The target is the ATP-dependent Clp protease adaptor ClpS from an Acidobacteriota bacterium.

Target sequence: MSSAVVLPELGEEVFEGEEFRDEKEKLYYVILLNDEDHTYDYVIEMLVDLFGFDEGKAYDHTVEVDKKGHSRLVTLPLAQAERKRDQIHAYGADWRLERSQGAMAALVEPVE

Starting minibinder sequence: DHEFLDEIRRAVERVDDYEDLARLFEEYTRRFEREIRSKSAKAQRNFEAFIRYLERLAREARNDEELYREFKFLLRIIIKLAKRLLQ

Nothing here is measured in an experiment: all structures and binding outcomes are computed predictions.

Q: A variant makes the binder edits Phe50→Gln in helix 3 and Leu74→Ala and Arg76→Leu in helix 4. Phe50 rests against target Ala90, Leu74 meets target Gln87, and Arg76 has no lasting target contact. Is this variant predicted to be a stronger binder than the starting design?

A: Yes, much stronger in the prediction, and it becomes the current lead. Binder Gln50 hydrogen-bonds to the backbone of target Ala90, while Ala74 and Leu76 have no stable target partner. Binder Ala43 and Asn46 now reach target Trp95. Satisfying a backbone polar group may help, though no edit is tested alone.

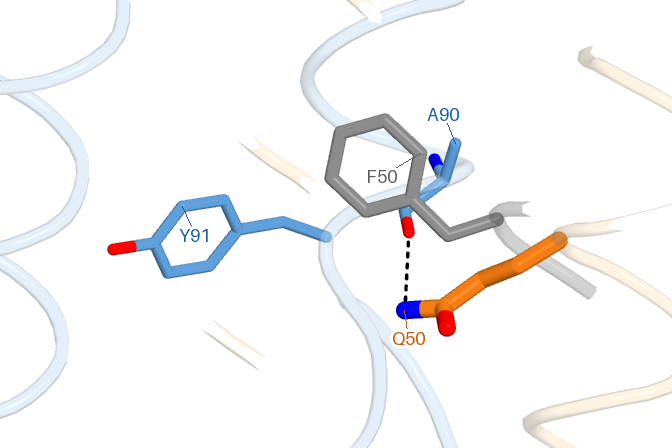
Phe50→Gln beside target Ala90 and Tyr91, with the old side chain gray, the new one orange and target residues blue. Throughout, dashed lines are the polar contacts of just the one model drawn; the text goes by what most predictions agree on, which may be fewer bonds.

Q: In binder helix 4, Leu81 lies against target Tyr91 and Leu85 against target Trp95. What is the predicted binding consequence of Leu81→Phe with Leu85→Gln?

A: Greatly reduced binding is predicted, and the current lead stays. The variant cannot be placed reliably on the target. Phenylalanine may crowd target Tyr91, and polar glutamine may cover the tryptophan ring poorly.

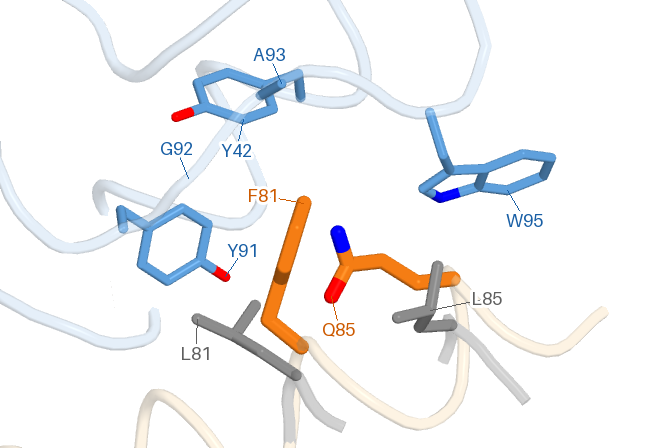
Leu81→Phe and Leu85→Gln near target Tyr91 and Trp95.

Q: Binder Ala43 in helix 3 and Leu85 both touch target Trp95, while binder Leu67 in helix 4 touches target Arg83. Do Ala43→Gly, Leu67→Val and Leu85→Ala make the binder stick better in the model?

A: No, they make predicted binding much worse. All three shortened residues lose their contacts, and binder Lys42 also leaves target Trp95. The loss of nonpolar packing is a likely cause.

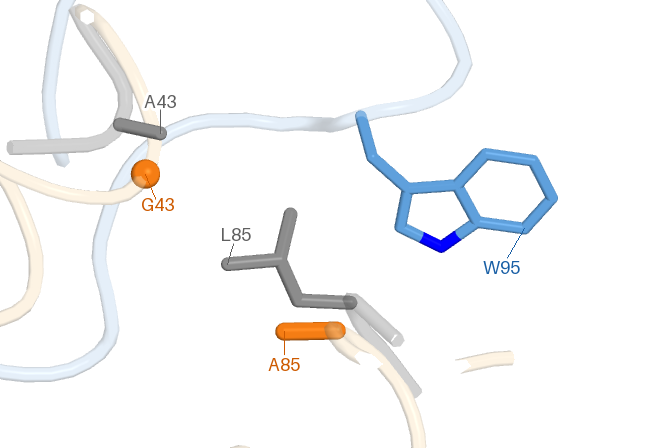
Ala43→Gly and Leu85→Ala around target Trp95.

Q: Binder Asn46 in helix 3 hydrogen-bonds to the target backbone at Ala93 and Gln101 and touches Trp95. In helix 4, Phe73 contacts target Leu50 and Gln87, and Lys80 forms a salt bridge with target Asp49. Does a variant with Asn46→Tyr, Phe73→Arg and Lys80→Phe retain less predicted affinity than the current lead?

A: Yes, it is predicted to retain far less, and no dependable binding arrangement emerges. Tyrosine may be too large for the asparagine's site, arginine brings charge to a nonpolar contact, and phenylalanine cannot form a salt bridge.

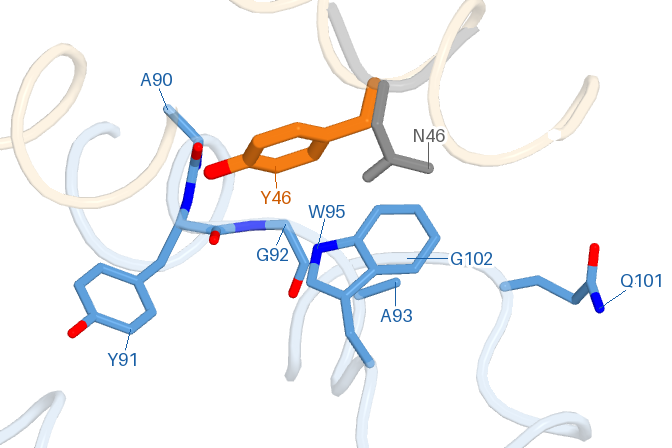
Asn46→Tyr, overlaid on the earlier design's pose, near target Ala93, Trp95 and Gln101.

Q: Binder Glu66 and Glu70 in helix 4 both form salt bridges with target Arg83. Glu70 also hydrogen-bonds to target Gln87, and Leu85 touches target Trp95. What is the predicted verdict on Glu66→Arg, Glu70→Met and Leu85→Phe: tighter, looser or the same?

A: Much looser, as modelled. Met70 still touches target Arg83 and Phe85 still meets target Trp95, but both salt bridges are gone. Binder Arg66 now sits near target Arg83, probably replacing attraction with repulsion.

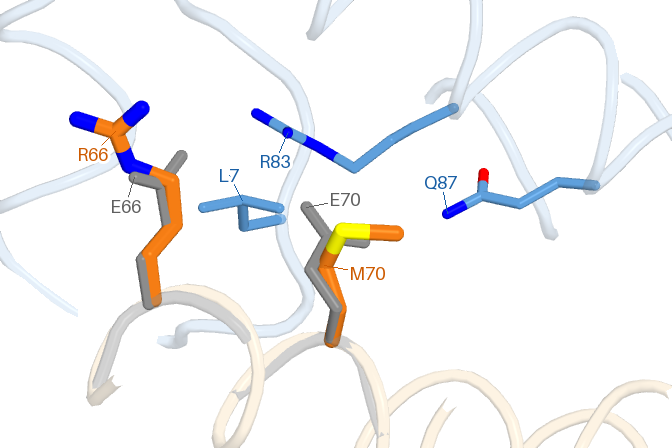
Glu70→Met and Glu66→Arg near target Arg83 and Gln87, with the old binder overlaid on the new pose.

Q: Binder Ala43 touches target Trp95, and Ile77 in helix 4 touches target Asp49, Leu50 and Tyr91. Does a variant with Ala43→Met and Ile77→Val outperform the current lead in predicted binding?

A: Yes, it is predicted to outperform, and both edits carry forward. Met43 keeps the tryptophan contact, while Val77 keeps target Leu50 and Tyr91 but leaves Asp49. Methionine may cover more of the ring, and valine may fit better by staying clear of a charged group. Either could account for the gain.

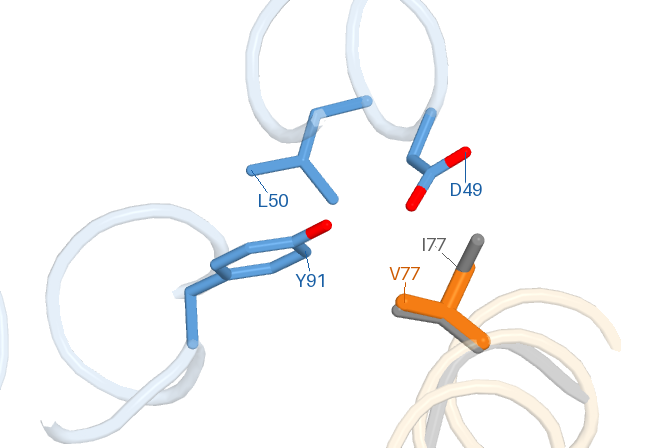
Ile77→Val beside target Asp49, Leu50 and Tyr91.

Q: Binder Arg56 in helix 3 forms a salt bridge with target Asp86, and Glu70 engages target Arg83 and Gln87. Is the variant with Arg56→Lys and Glu70→Leu predicted to be a stronger binder?

A: No, it is predicted to be far weaker. Lys56 keeps the charge but loses the bridge, perhaps because its reach is shorter. Leu70 touches target Arg83 without either polar bond, and binder Asn46 loses its bond to target Gln101. The two missing salt bridges offer a plausible explanation.

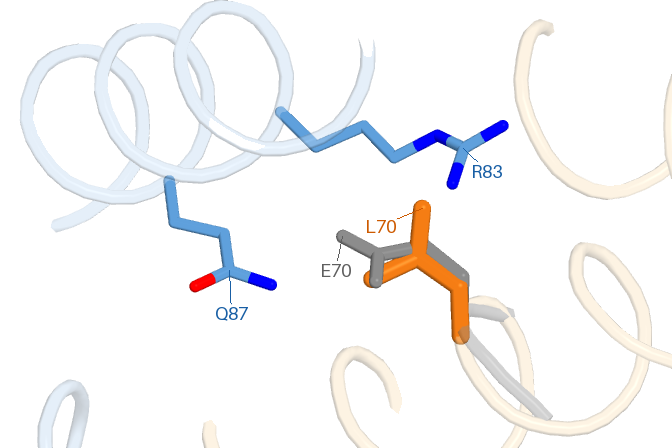
Glu70→Leu beside target Arg83 and Gln87.

Q: Binder Asn46 bonds to the target's loop backbone, and Glu66 pairs with target Arg83. Arg84 in helix 4 forms a salt bridge with target Asp49 and a hydrogen bond with Tyr91. What do Asn46→Gly, Glu66→Asp and Arg84→Glu mean for predicted binding?

A: Sharply reduced binding is expected, with no trustworthy placement on the target. Glycine removes the side chain that bonds to the loop and may loosen the helix, while Glu84 would probably repel target Asp49.

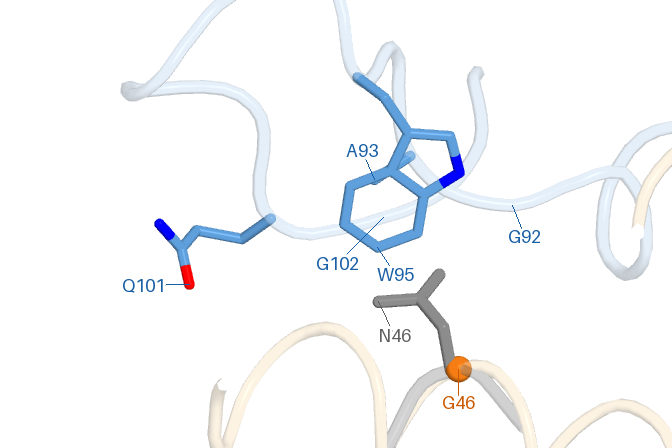
Asn46→Gly, overlaid on the earlier design's pose, near target Ala93, Trp95 and Gln101.

Q: Binder Met43 touches target Trp95, Glu70 engages target Arg83 and Gln87, and Phe73 lies against target Leu50 and Gln87. Would you expect Met43→Phe, Glu70→Gly and Phe73→Tyr to make the binder stick better?

A: No, computed binding is much worse, and the pose is too uncertain to show new contacts. Glycine cannot keep the salt bridge and favors helices poorly, while the two new aromatic side chains may not fit.

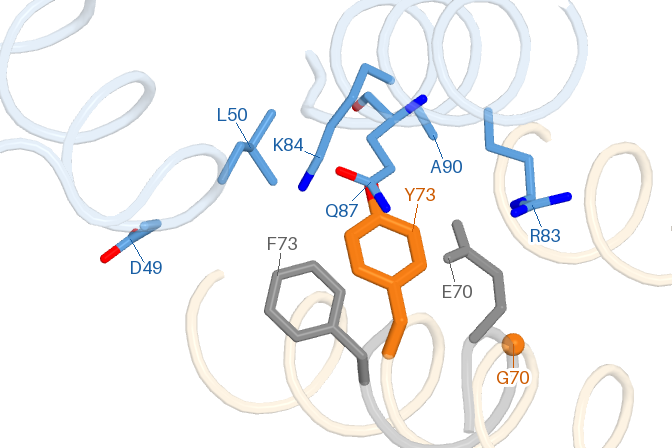
Phe73→Tyr and Glu70→Gly, overlaid on the earlier design's pose, near target Leu50, Arg83 and Gln87.

Q: Binder Arg59 in helix 3 has no regular target partner, Phe73 touches target Leu50 and Gln87, and Leu85 touches target Trp95. Do Arg59→Lys, Phe73→Glu and Leu85→Tyr leave less predicted affinity than the current lead has?

A: Yes, far less is predicted. Lys59 stays out of contact and Tyr85 still meets target Trp95, but Glu73 loses both of the ring's contacts. A carboxylate probably suits the nonpolar surface of target Leu50 poorly.

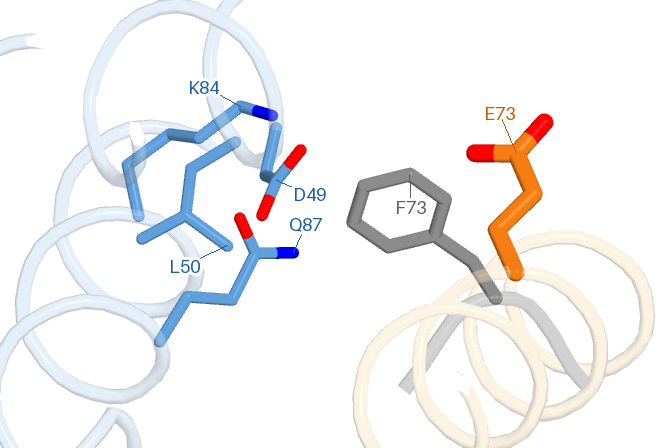
Phe73→Glu near target Asp49, Leu50 and Gln87.

Q: Binder Glu66 pairs with target Arg83, and Arg84 holds target Asp49 and Tyr91. With Glu66→Ser and Arg84→Gln, is modelled binding tighter, looser or the same?

A: Looser, by prediction. Ser66 loses contact, and Gln84 only grazes target Glu45. Binder Lys80 adds packing against target Asp49, which apparently does not make up for the lost polar bonds.

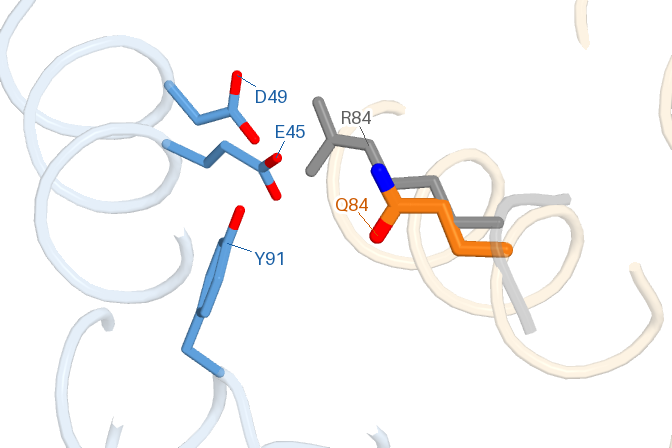
Arg84→Gln near target Glu45, Asp49 and Tyr91.

Q: In binder helix 3, Lys42 touches target Trp95 and Gln101 and hydrogen-bonds to the backbone of target Glu98 and Ser100, while Tyr53 rests on target Asp86 and Ala90. Binder Leu85 meets target Trp95. Is a variant with Lys42→Ser, Tyr53→Lys and Leu85→Ile predicted to outperform the current lead?

A: No, it underperforms badly in the prediction and has no credible docked position. Serine is probably too short to reach the loop backbone, and lysine lacks the ring's flat packing surface.

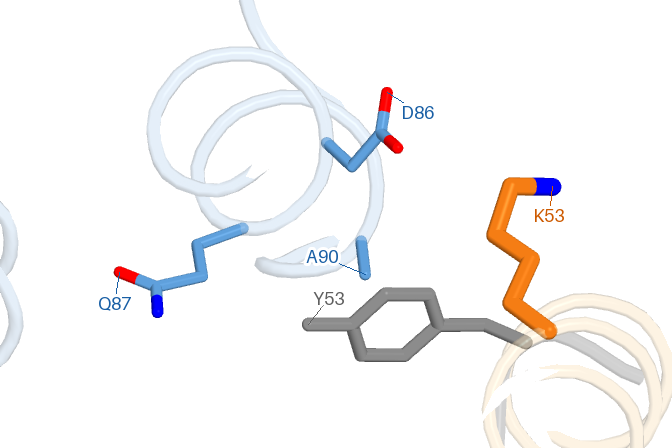
Tyr53→Lys, overlaid on the earlier design's pose, near target Asp86, Gln87 and Ala90.

Q: Binder Gln50 bonds to the backbone of target Ala90, Leu81 touches target Tyr91, and Arg84 holds target Asp49 and Tyr91. Do Gln50→Met, Leu81→Pro and Arg84→Leu give a stronger predicted binder?

A: No, a much weaker one is predicted, and its contacts cannot be assigned. Methionine and leucine cannot replace the polar bonds, and proline probably distorts helix 4.

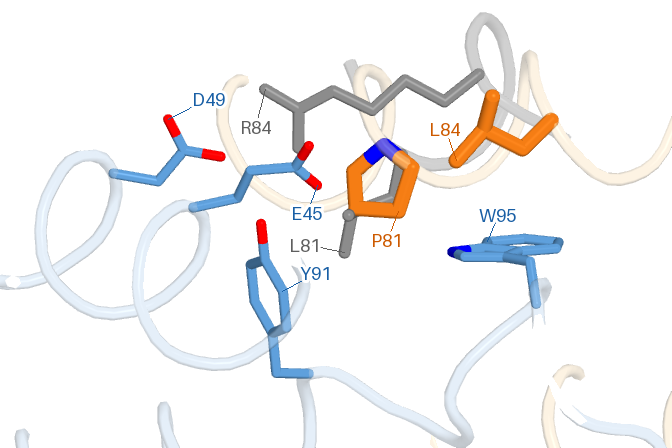
Arg84→Leu and Leu81→Pro near target Asp49, Tyr91 and Trp95.

Q: Binder Lys42 bonds to the target backbone at Glu98 and Ser100, Tyr53 touches target Asp86 and Ala90, and Arg56 pairs with target Asp86. How would you summarise the predicted effect of Lys42→Arg, Tyr53→Ile and Arg56→Phe?

A: Greatly reduced binding is computed, with the binder's position left uncertain. Phenylalanine cannot pair with the aspartate, isoleucine removes a ring, and arginine's broad tip may fit the loop less well than lysine's.

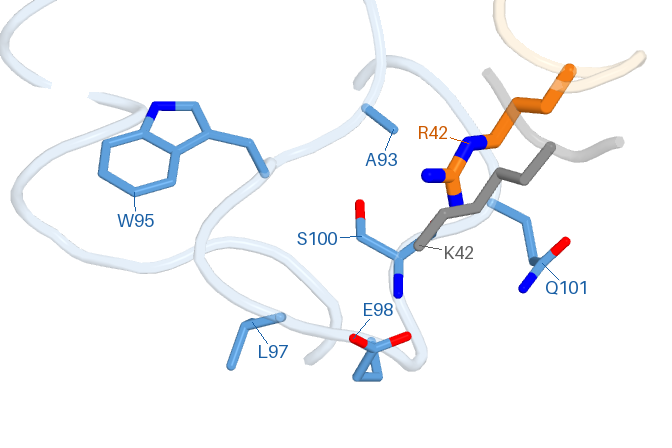
Lys42→Arg near target Trp95, Glu98, Ser100 and Gln101.

Q: Binder Ser38 sits in a loop without a lasting target contact, Tyr53 touches target Asp86 and Ala90, and Glu66 pairs with target Arg83. In your view, do Ser38→Gly, Tyr53→Phe and Glu66→Gln help the modelled binder stick?

A: Yes, they improve predicted binding, and this variant becomes the current lead. Phe53 keeps both contacts and adds target Gln87, and binder Leu57 reaches target Arg83. Gly38 stays out of contact, Gln66 merely brushes target Arg83, and binder Glu70 loses its bond to target Gln87. Better packing may outweigh those losses, and the salt bridge at position 66 appears dispensable.

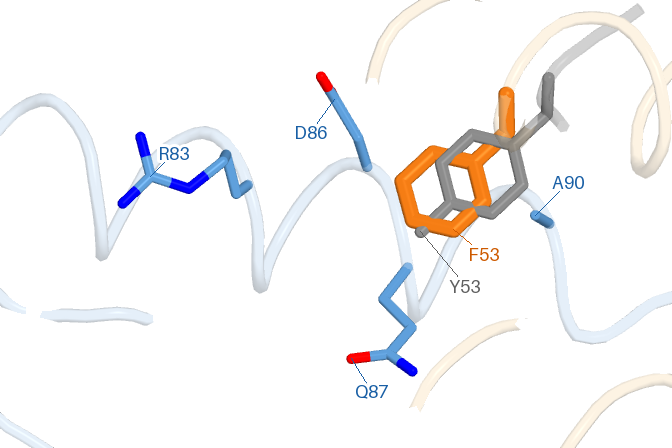
Tyr53→Phe among target Arg83, Asp86, Gln87 and Ala90.

Q: Binder Lys42 bonds to the target's loop backbone, Lys80 pairs with target Asp49, and Leu85 touches target Trp95. Does a variant with Lys42→Arg, Lys80→Phe and Leu85→Phe retain less predicted affinity than the current lead?

A: Yes, much less in the model, which settles on no reliable pose. Losing the charge opposite target Asp49 is one possible cause, and crowding around target Trp95 is another.

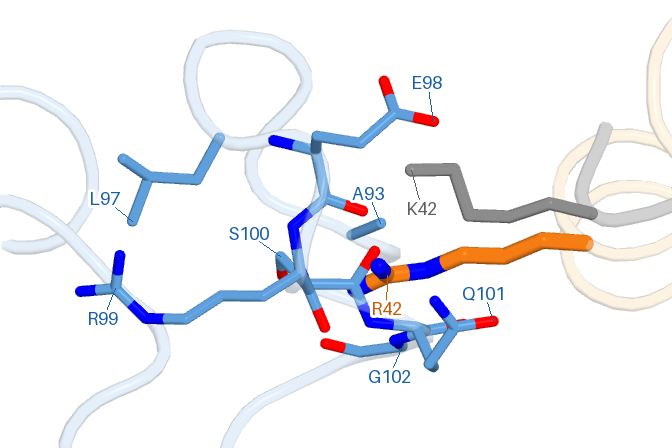
Lys42→Arg, overlaid on the earlier design's pose, near target Glu98, Ser100 and Gln101.

Q: Binder Arg45 in helix 3 hydrogen-bonds to target Gln101, and Phe53 covers target Asp86, Gln87 and Ala90. What is the verdict on Arg45→Thr with Phe53→Thr: tighter, looser or the same predicted binding?

A: Far looser, as predicted. Thr45 loses contact, and both Thr53 and binder Phe73 are out of touch with target Gln87. Binder Asn46 also loses its bond to target Gln101. Threonine seems too short for these sites, and its branching may strain the helix.

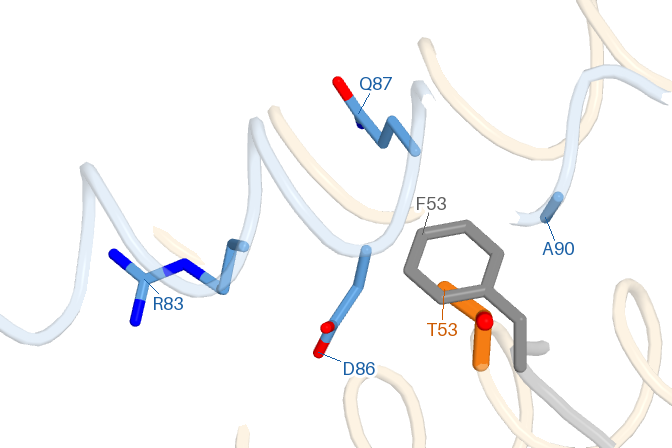
Phe53→Thr near target Asp86, Gln87 and Ala90.

Q: Binder Arg45 bonds to target Gln101, Leu57 in helix 3 touches target Arg83, and Arg84 holds target Asp49 and Tyr91. Does a variant with Arg45→Glu, Leu57→Ala and Arg84→Ser outperform the current lead in the model?

A: No, it is predicted to underperform by a wide margin. Glu45 and Ala57 lose contact, Ser84 only skims target Trp95, and the binder shifts on the target. Removing three separate anchors probably lets it slide.

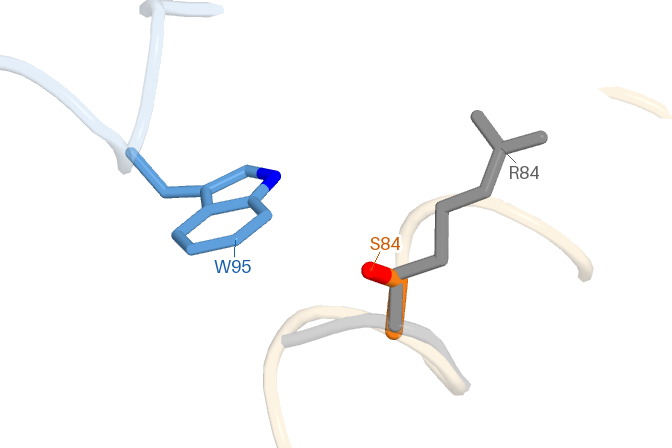
Arg84→Ser near target Trp95, with the old binder overlaid on the new pose.

Q: Binder Phe53 covers target Asp86, Gln87 and Ala90, Lys80 pairs with target Asp49, and Leu85 touches target Trp95. Is the variant with Phe53→His, Lys80→Arg and Leu85→Tyr a stronger predicted binder?

A: No, it is modelled as far weaker. All three positions keep their partners, so their contacts do not explain the drop. Binder Lys42 and Asn46 rearrange and both lose target Gln101, which may contribute.

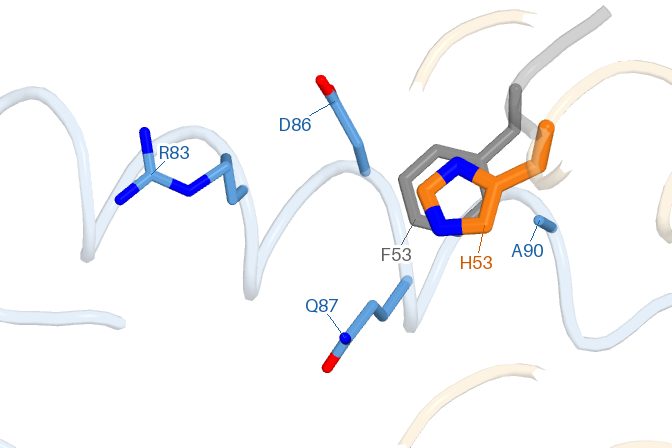
Phe53→His near target Asp86, Gln87 and Ala90.

The best design overall carries Ser38→Gly, Ala43→Met, Phe50→Gln, Tyr53→Phe, Glu66→Gln, Leu74→Ala, Arg76→Leu and Ile77→Val. It is predicted to bind far better than the start, with a confidently modelled interface.

Final sequence: DHEFLDEIRRAVERVDDYEDLARLFEEYTRRFEREIRGKSAKMQRNFEAQIRFLERLAREARNDEQLYREFKFALLVIIKLAKRLLQ

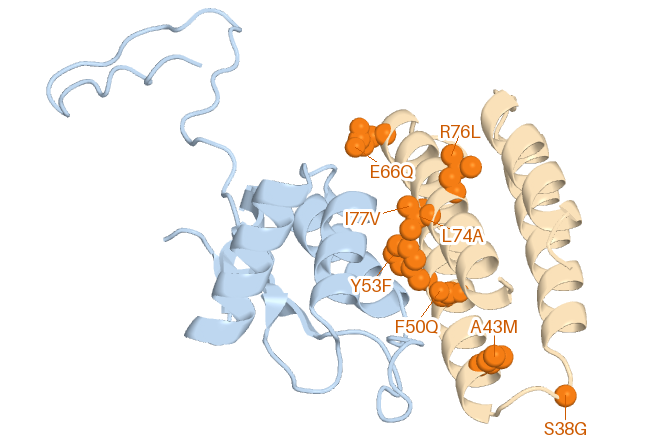
The whole final complex, with the target pale blue, the binder pale orange and side chains that differ from the start as orange spheres.

The predictions favor a binder whose helix 3 offers hydrogen bonds to the target backbone through Lys42, Asn46 and Gln50, with Arg45 reaching target Gln101. They also favor closely fitted nonpolar side chains: Met43 and Leu85 on target Trp95, Phe53 over target Asp86, Gln87 and Ala90, Leu57 and Leu67 along target Arg83, and Phe73, Val77 and Leu81 across target Leu50 and Tyr91. Complementary charges complete the interface, with binder Arg56 facing target Asp86, Glu70 facing target Arg83, and Lys80 and Arg84 facing target Asp49. Binder position 66 can be neutral.

Because the edits come in groups, each preference is an inference. The predictions argue against removing those charge pairs, placing like charges together, shortening the side chains that hold the target loop, or putting proline in helix 4. Keeping a similar chemistry is no guarantee either, since every variant that replaces binder Lys42, Phe73 or Leu85 is predicted to bind much worse.